Student: The target is an N-acetyltransferase from Bacteroidota: MDTYNIILELDERGHGAFFLNDDQEKVGEMVVAITATRLTVYHTEINPEYEGKGLSKLLLEAMVAHARQKKLMVIPLCAYVHTQFKRHPEQYNDIWLH

The starting nanobody, with both chains numbered sequentially, is: QVQLVESGGGVVQPGRSLRLSCAASGFFSSYFPMGWYRQAPGKQRELVASIIGPGGTTNYADSVKGRFTISRDNSKNTMYLQMNSLKPEDTAVYYCARGTPEFGLDSEENAYWGQGTQVTVSS

The two are predicted to dock like this:
């Protein structure tokens, strides 16, 4: 069973990504910009050889947890996140900035 | 925080080649646009080459097309500029830059910049 971890890396201006790693290998990312009040998601990607394993959901869950912890409202410019927010409003409307 | 460090500059004769490297500390993502700029004495800084996205879409200034190649090695967090058939007019300080998703490389004040590496092409 693969062991996945997610690390948030930001520059000093708040741009960065949640990186999904399988041990030492980057296998996906969710590109973000974070301010004092907002988290914008620009892009979600899983490396092609890892597709079909539901790994995008791990990135989604890490981002959502971070937004709730930091009291950020999320702007889902990324199609994947926007679709998840729309499909499950009962789960995400607390953090979704319409 | 994010630091960009250029290397590989030097003094070479016309017609020779150099390869510049830009090592990024901190995070590295192919989604962020990156590029090489240069500034010759008394001139404005100009974009030489850029690389954008996971597909590695490249653009080049007309003055370097066919001679320079930008590339990126995500496993080493490093961007490269291969400079072939160098000419005296290529003499400049070369800077690497990383832009942002919302502004690209078009907003120089919103980009991160390296310290620069000198390239001198002379007889």
């Amino acid at each position: 069973m693969d062991t996945y971890n997610i690390i948030l890396e930001l520059d000093e201006r708040g741009h960065g990504a949640f990186f999904l790693n399988d041990d030492q290998e980057k296998v996906g990312e969710m590109v973000v910009a974070i301010t004092a009040t907002r988290l914008t998601v620009y892009h979600t990607e899983i490396n092609p050889e890892y597709e079909g394993k539901g790994l995008s959901k791990l990135l989604l869950e890490a981002m959502v947890a971070h937004a709730r912890q930091k009291k950020l409202m999320v702007i889902p410019l990324c199609a994947y996140v926007h679709t998840q927010f729309k499909r499950h409003p009962e789960q995400y409307n607390d953090i979704w900035l319409h | 925080q994010v630091q960009l460090v250029e290397s590989g500059g030097g003094v070479v004769q016309p017609g020779r080649s150099l390869r510049l490297s830009c090592a990024a500390s901190g995070f590295f993502s192919s989604y962020f646009p990156m590029g090489w700029y240069r500034q010759a004495p008394g001139k404005q800084r100009e974009l030489v080459a850029s690389i954008i996205g996971p597909g590695g879409t490249t653009n080049y200034a007309d003055s370097v097309k066919g001679r320079f190649t930008i590339s990126r090695d995500n496993s080493k967090n490093t961007m490269y500029l291969q400079m072939n058939s160098l000419k005296p007019e290529d003499t400049a300080v070369y800077y690497c830059a990383r832009g942002t998703p919302e502004f690209g490389l078009d907003s120089e004040e919103n980009a991160y910049w390296g310290q620069g590496t000198q390239v001198t092409v002379s007889s």

Tutor: Every structure and binding effect here is computed, not measured.

Student: Hypothetically, would F28V with Y112H make this binder worse or better?

Tutor: Far worse, by prediction, so the start remains our baseline. Binder F28 only grazes target F19 and K26, while Y112 lies against target D11, E12 and R13 and hydrogen-bonds to E12's backbone. Histidine may be too short there, but the variant has no reliable pose to inspect.

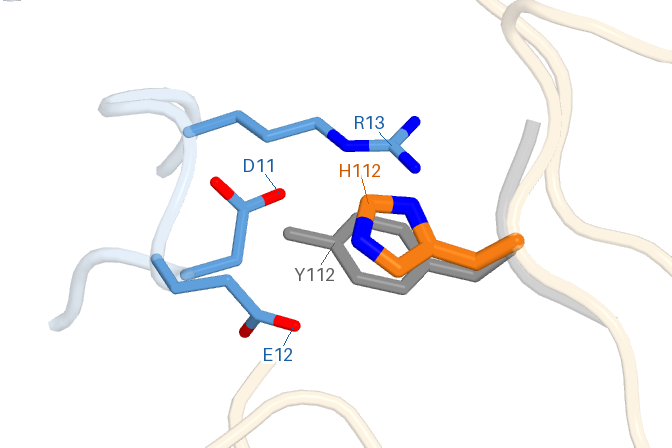
Y112H overlaid on the baseline pose, with the old side chain gray, the new orange, and target D11, E12 and R13 blue. The close-ups each come from a single predicted structure, whose polar contacts are dashed; the discussion ignores those that don't recur across predictions.

Student: Does S29G with F32Y retain, exceed or fall short of baseline binding?

Tutor: It falls far short in the model. Glycine lacks the hydroxyl S29 can offer target E29, and tyrosine may crowd F32's spot against target H15 and V31.

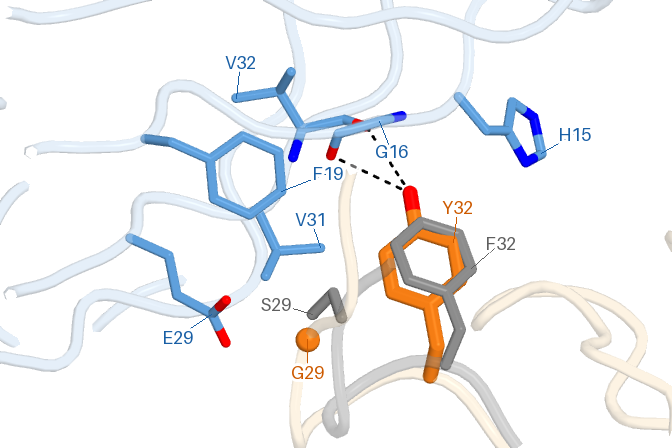
F32Y and S29G with target H15, E29 and V31.

Student: Will Y31V, P54G and Y112K let the binder engage more strongly?

Tutor: No, predicted binding is much weaker. Binder P54 has no stable contact, so I suspect the lost rings: Y112, and Y31, which rests on target V31, Y42 and H43.

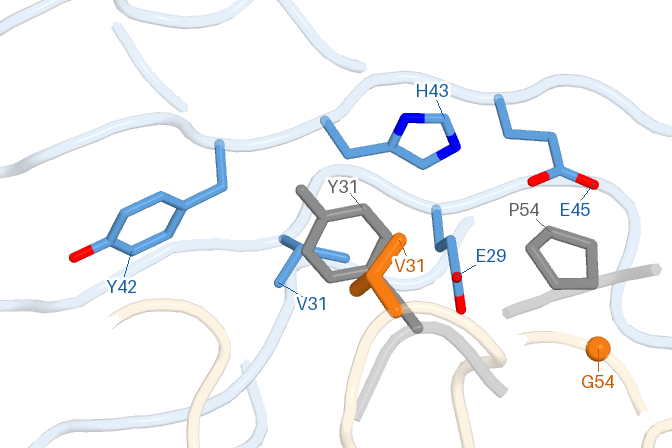
Y31V and P54G with target V31, Y42 and H43.

Student: Claim: T100Y, E102I and N110D make a better binder. Agree?

Tutor: Disagree; it is predicted to be far worse. Isoleucine cannot replace E102's hydrogen bonds to target H15 and Y42, and tyrosine may be too bulky where T100 meets H15. Binder N110 bonds to target R13 through backbone, so that edit is harder to interpret.

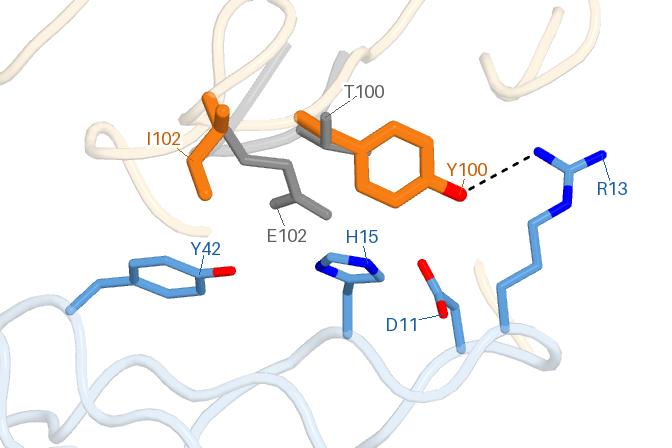
E102I and T100Y with target H15 and Y42.

Student: Would F27R, Y31A and E102K disrupt binding?

Tutor: Yes, severely, in the model. Binder F27 covers target H15, G16 and F19. This step removes that ring and Y31's while reversing E102's charge, and any of these could be responsible.

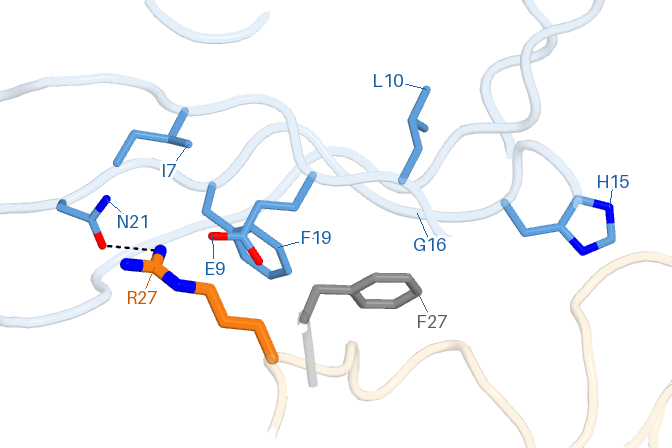
F27R with target H15, G16 and F19.

Student: Before I order Y31S, P54K and Y112E, do they hurt binding?

Tutor: Yes, predicted binding suffers badly. The same two binder tyrosines disappear, and polar replacements probably cannot reproduce their broad packing surfaces.

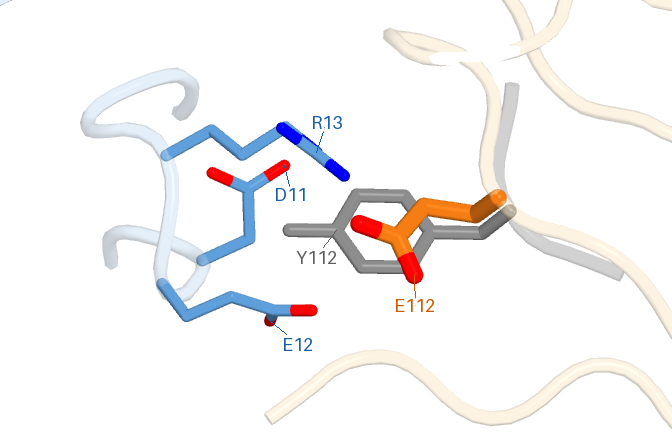
Y112E with target D11, E12 and R13.

Student: Would P54Y, N110W and Y112D make binding worse or better?

Tutor: Far worse, as computed. Aspartate would replace a ring with negative charge beside target D11 and E12, though the two bulky additions could also interfere.

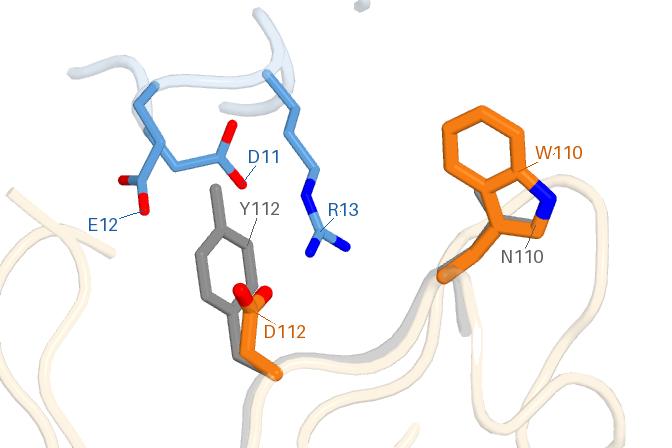
Y112D and N110W overlaid on the baseline pose, with target D11, E12 and R13.

Student: Does F28E with A111I match, exceed or fall short of the baseline?

Tutor: It is predicted to fall far short. Binder F28 makes only glancing contacts and A111 just brushes target R13, so the contacts don't explain this drop.

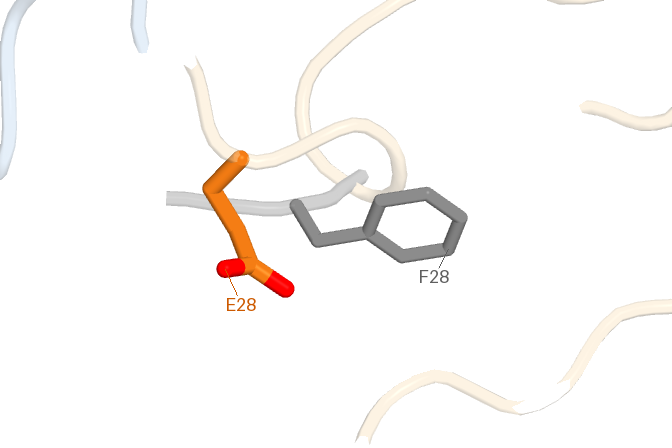
F28E, with no target residue near enough to draw.

Student: Will S29M, Y31R and Y112L strengthen engagement?

Tutor: No, modelled binding weakens greatly. Methionine cannot replace serine's hydrogen bond to target E29, and both tyrosines go. Leucine is hydrophobic, but offers neither ring nor hydroxyl to the target's D11 to R13 stretch.

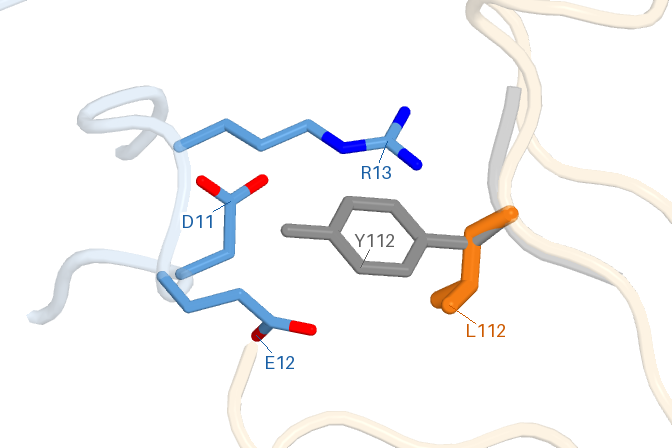
Y112L overlaid on the baseline pose, with target D11, E12 and R13.

Student: Claim: S29K, R98H and Y112K beat the baseline. Agree?

Tutor: Disagree; expect far weaker binding. Binder R98 forms a salt bridge with target D11, which the shorter, mostly neutral histidine probably loses. The lysines also replace two hydrogen-bonding residues. No variant so far can be placed confidently on the target, so these explanations are inferences from the starting design, still our baseline.

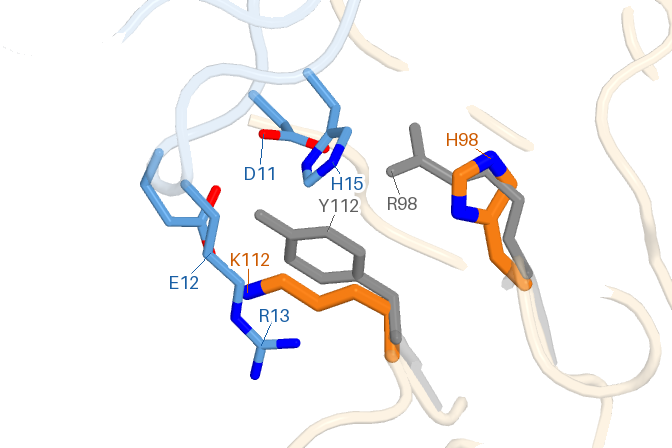
Y112K and R98H overlaid on the baseline pose, with target D11, E12, R13 and H15.

Student: Would F103G with A111N disrupt binding?

Tutor: No, it enhances predicted binding and becomes the baseline. Binder position 103 has no lasting contact before or after, and N111 brushes target R13 as alanine does. The contacts explain little, and neither edit can be credited alone.

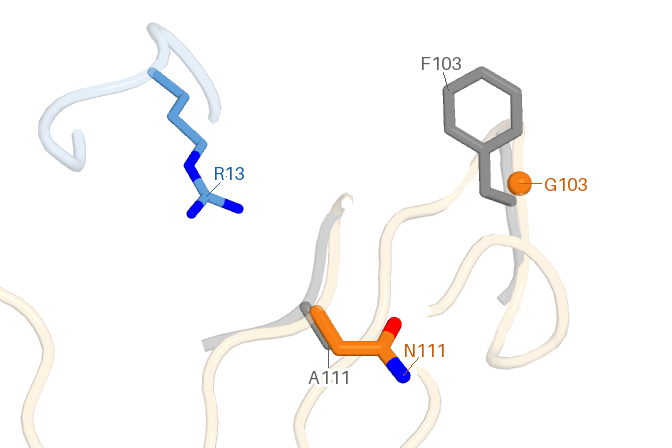
A111N and F103G with target R13.

Student: Before Y31L, P101D and E102F go on the order sheet, do they hurt?

Tutor: Yes, computed binding suffers greatly. All three original residues touch target Y42, so this step may dismantle that patch, removing an aromatic ring, a rigid proline and a hydrogen-bonding carboxylate.

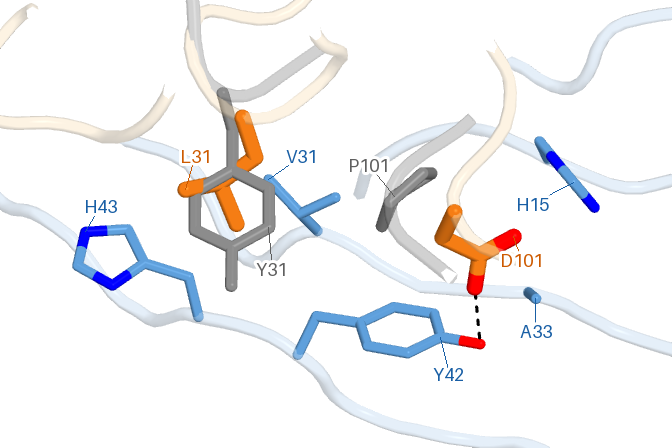
Y31L and P101D with target H15, V31, Y42 and H43.

Student: Hypothetically, are S29G, T100V and N111R worse or better?

Tutor: Far worse, by prediction. The serine facing target E29 goes again, valine removes a hydroxyl beside target H15, and arginine might repel target R13.

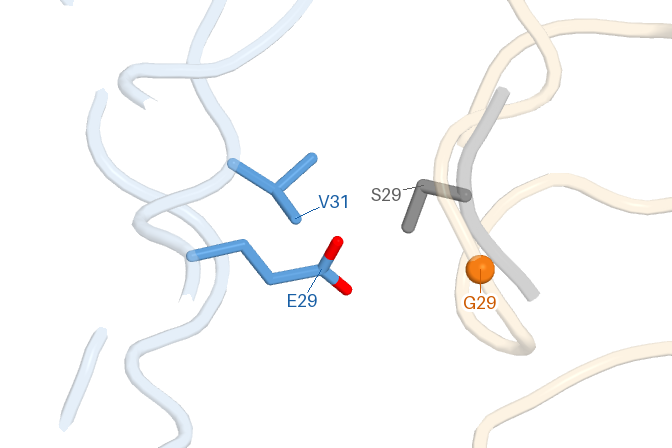
S29G with target E29 and V31.

Student: Does Y31S with T100L retain baseline binding, exceed it or fall short?

Tutor: It falls far short in the model. Serine probably cannot fill Y31's space against target V31, Y42 and H43, and leucine may fit poorly beside target H15. As in the previous two steps, no dependable pose emerges and the baseline stands.

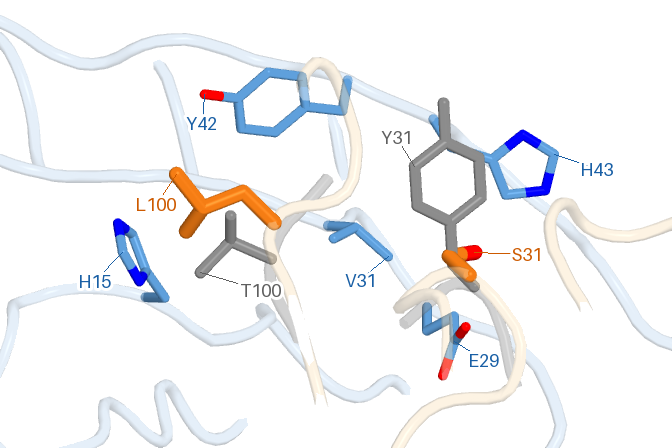
Y31S and T100L with target H15, V31, Y42 and H43.

Student: Will T100D, G103Y and N111Y let it engage more strongly?

Tutor: Yes, predicted binding strengthens, and all three carry forward. Binder D100 still rests against target H15, while Y103 and Y111 make no stable contact. Elsewhere, binder V2, F27 and P101 gain packing against target D11, L10 and H15, respectively. Binder F32 and Y112 lose packing against target V31 and E12, and E102 loses its hydrogen bond to target Y42.

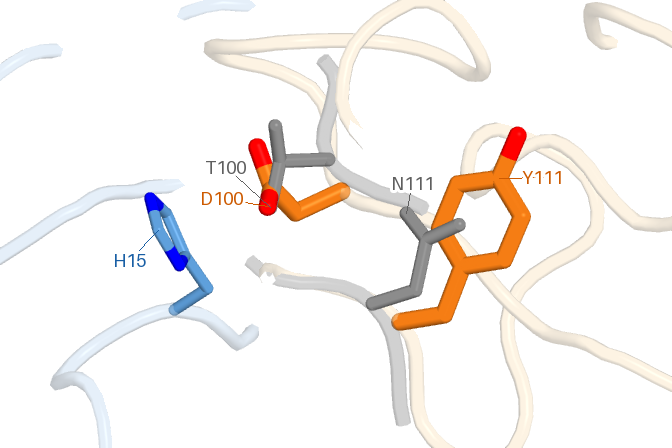
T100D and N111Y with target H15.

Student: Claim: D100T alone improves on this baseline. Agree?

Tutor: Disagree; modelled binding is far worse, so D100 stays. Both residues touch target H15. The three contacts just lost return, while binder P101 leaves target V31, so restoring contacts need not help. Aspartate's charge may suit the histidine, and this single edit shows that it matters in this background.

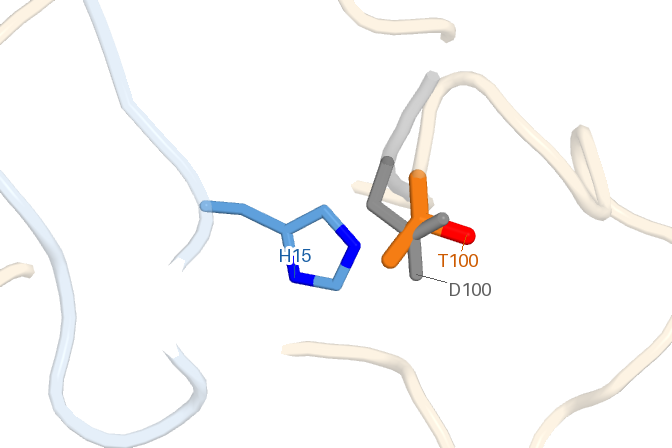
D100T with target H15.

Student: Would Y111N disrupt binding?

Tutor: No, it improves predicted binding and joins the baseline. Binder N111 grazes target R13 again, while P101 and E102 lose packing against target H15. That hardly explains the gain, though it suggests Y111 is a passenger in the earlier triple edit.

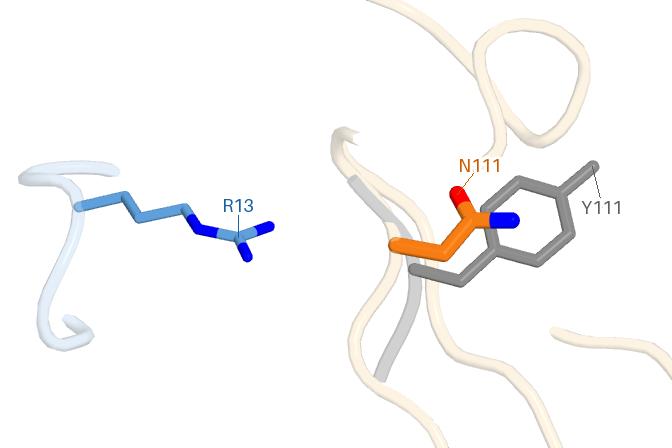
Y111N with target R13.

Student: Before I order E109A with Y112A, does it hurt?

Tutor: Yes, expected binding drops sharply, with no trustworthy pose, so the baseline holds. Binder E109 only skims target R13, whereas Y112 lies against target D11 and R13 and hydrogen-bonds to E12. Losing tyrosine is the likelier cause, though it isn't isolated.

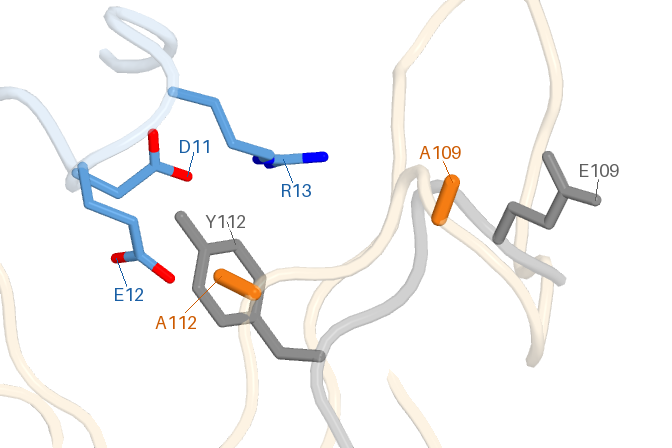
Y112A and E109A with target D11, E12 and R13.

Student: Would S29N make binding worse or better?

Tutor: Far worse in the prediction, with no convincing placement, so S29 stays. Serine hydrogen-bonds to target E29. Asparagine can also donate hydrogen bonds, so size and geometry probably matter here.

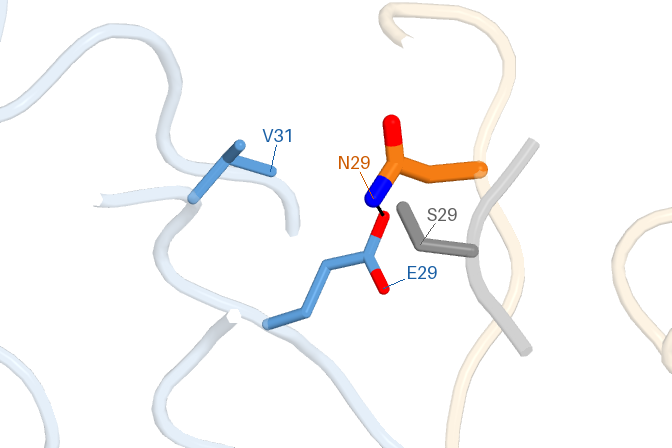
S29N with target E29 and V31.

Student: Which design comes out best?

Tutor: The baseline after Y111N, which differs from the start by T100D, F103Y and A111N. It has a confidently modelled interface and is predicted to bind far better than the start: QVQLVESGGGVVQPGRSLRLSCAASGFFSSYFPMGWYRQAPGKQRELVASIIGPGGTTNYADSVKGRFTISRDNSKNTMYLQMNSLKPEDTAVYYCARGDPEYGLDSEENNYWGQGTQVTVSS

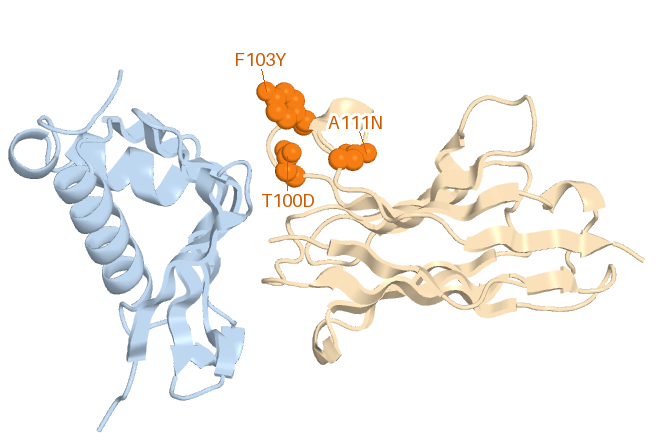
The final complex, with the target pale blue, the binder pale orange and side chains differing from the start as orange spheres.

Student: What does this target want from a binder?

Tutor: The predictions favor aromatic packing surrounded by well-placed polar groups. In CDR1, F27 covers target E9 to D11, G16 and F19; Y31 meets target V31 and H43; and F32 meets target H15 and G16. In CDR3, R98 pairs with target D11, P101 rests on target V31 and Y42, and E102 hydrogen-bonds to target H15. Binder N110 makes a backbone hydrogen bond with target R13, and Y112 brings a ring and hydrogen bonds to the target's D11 to R13 stretch.

Single edits give the clearest preferences: serine over asparagine at binder 29, facing target E29; aspartate over threonine at 100, against target H15; and asparagine over tyrosine at 111. Combined edits argue, less specifically, against stripping the interface rings, replacing R98, or making E102 hydrophobic or positive.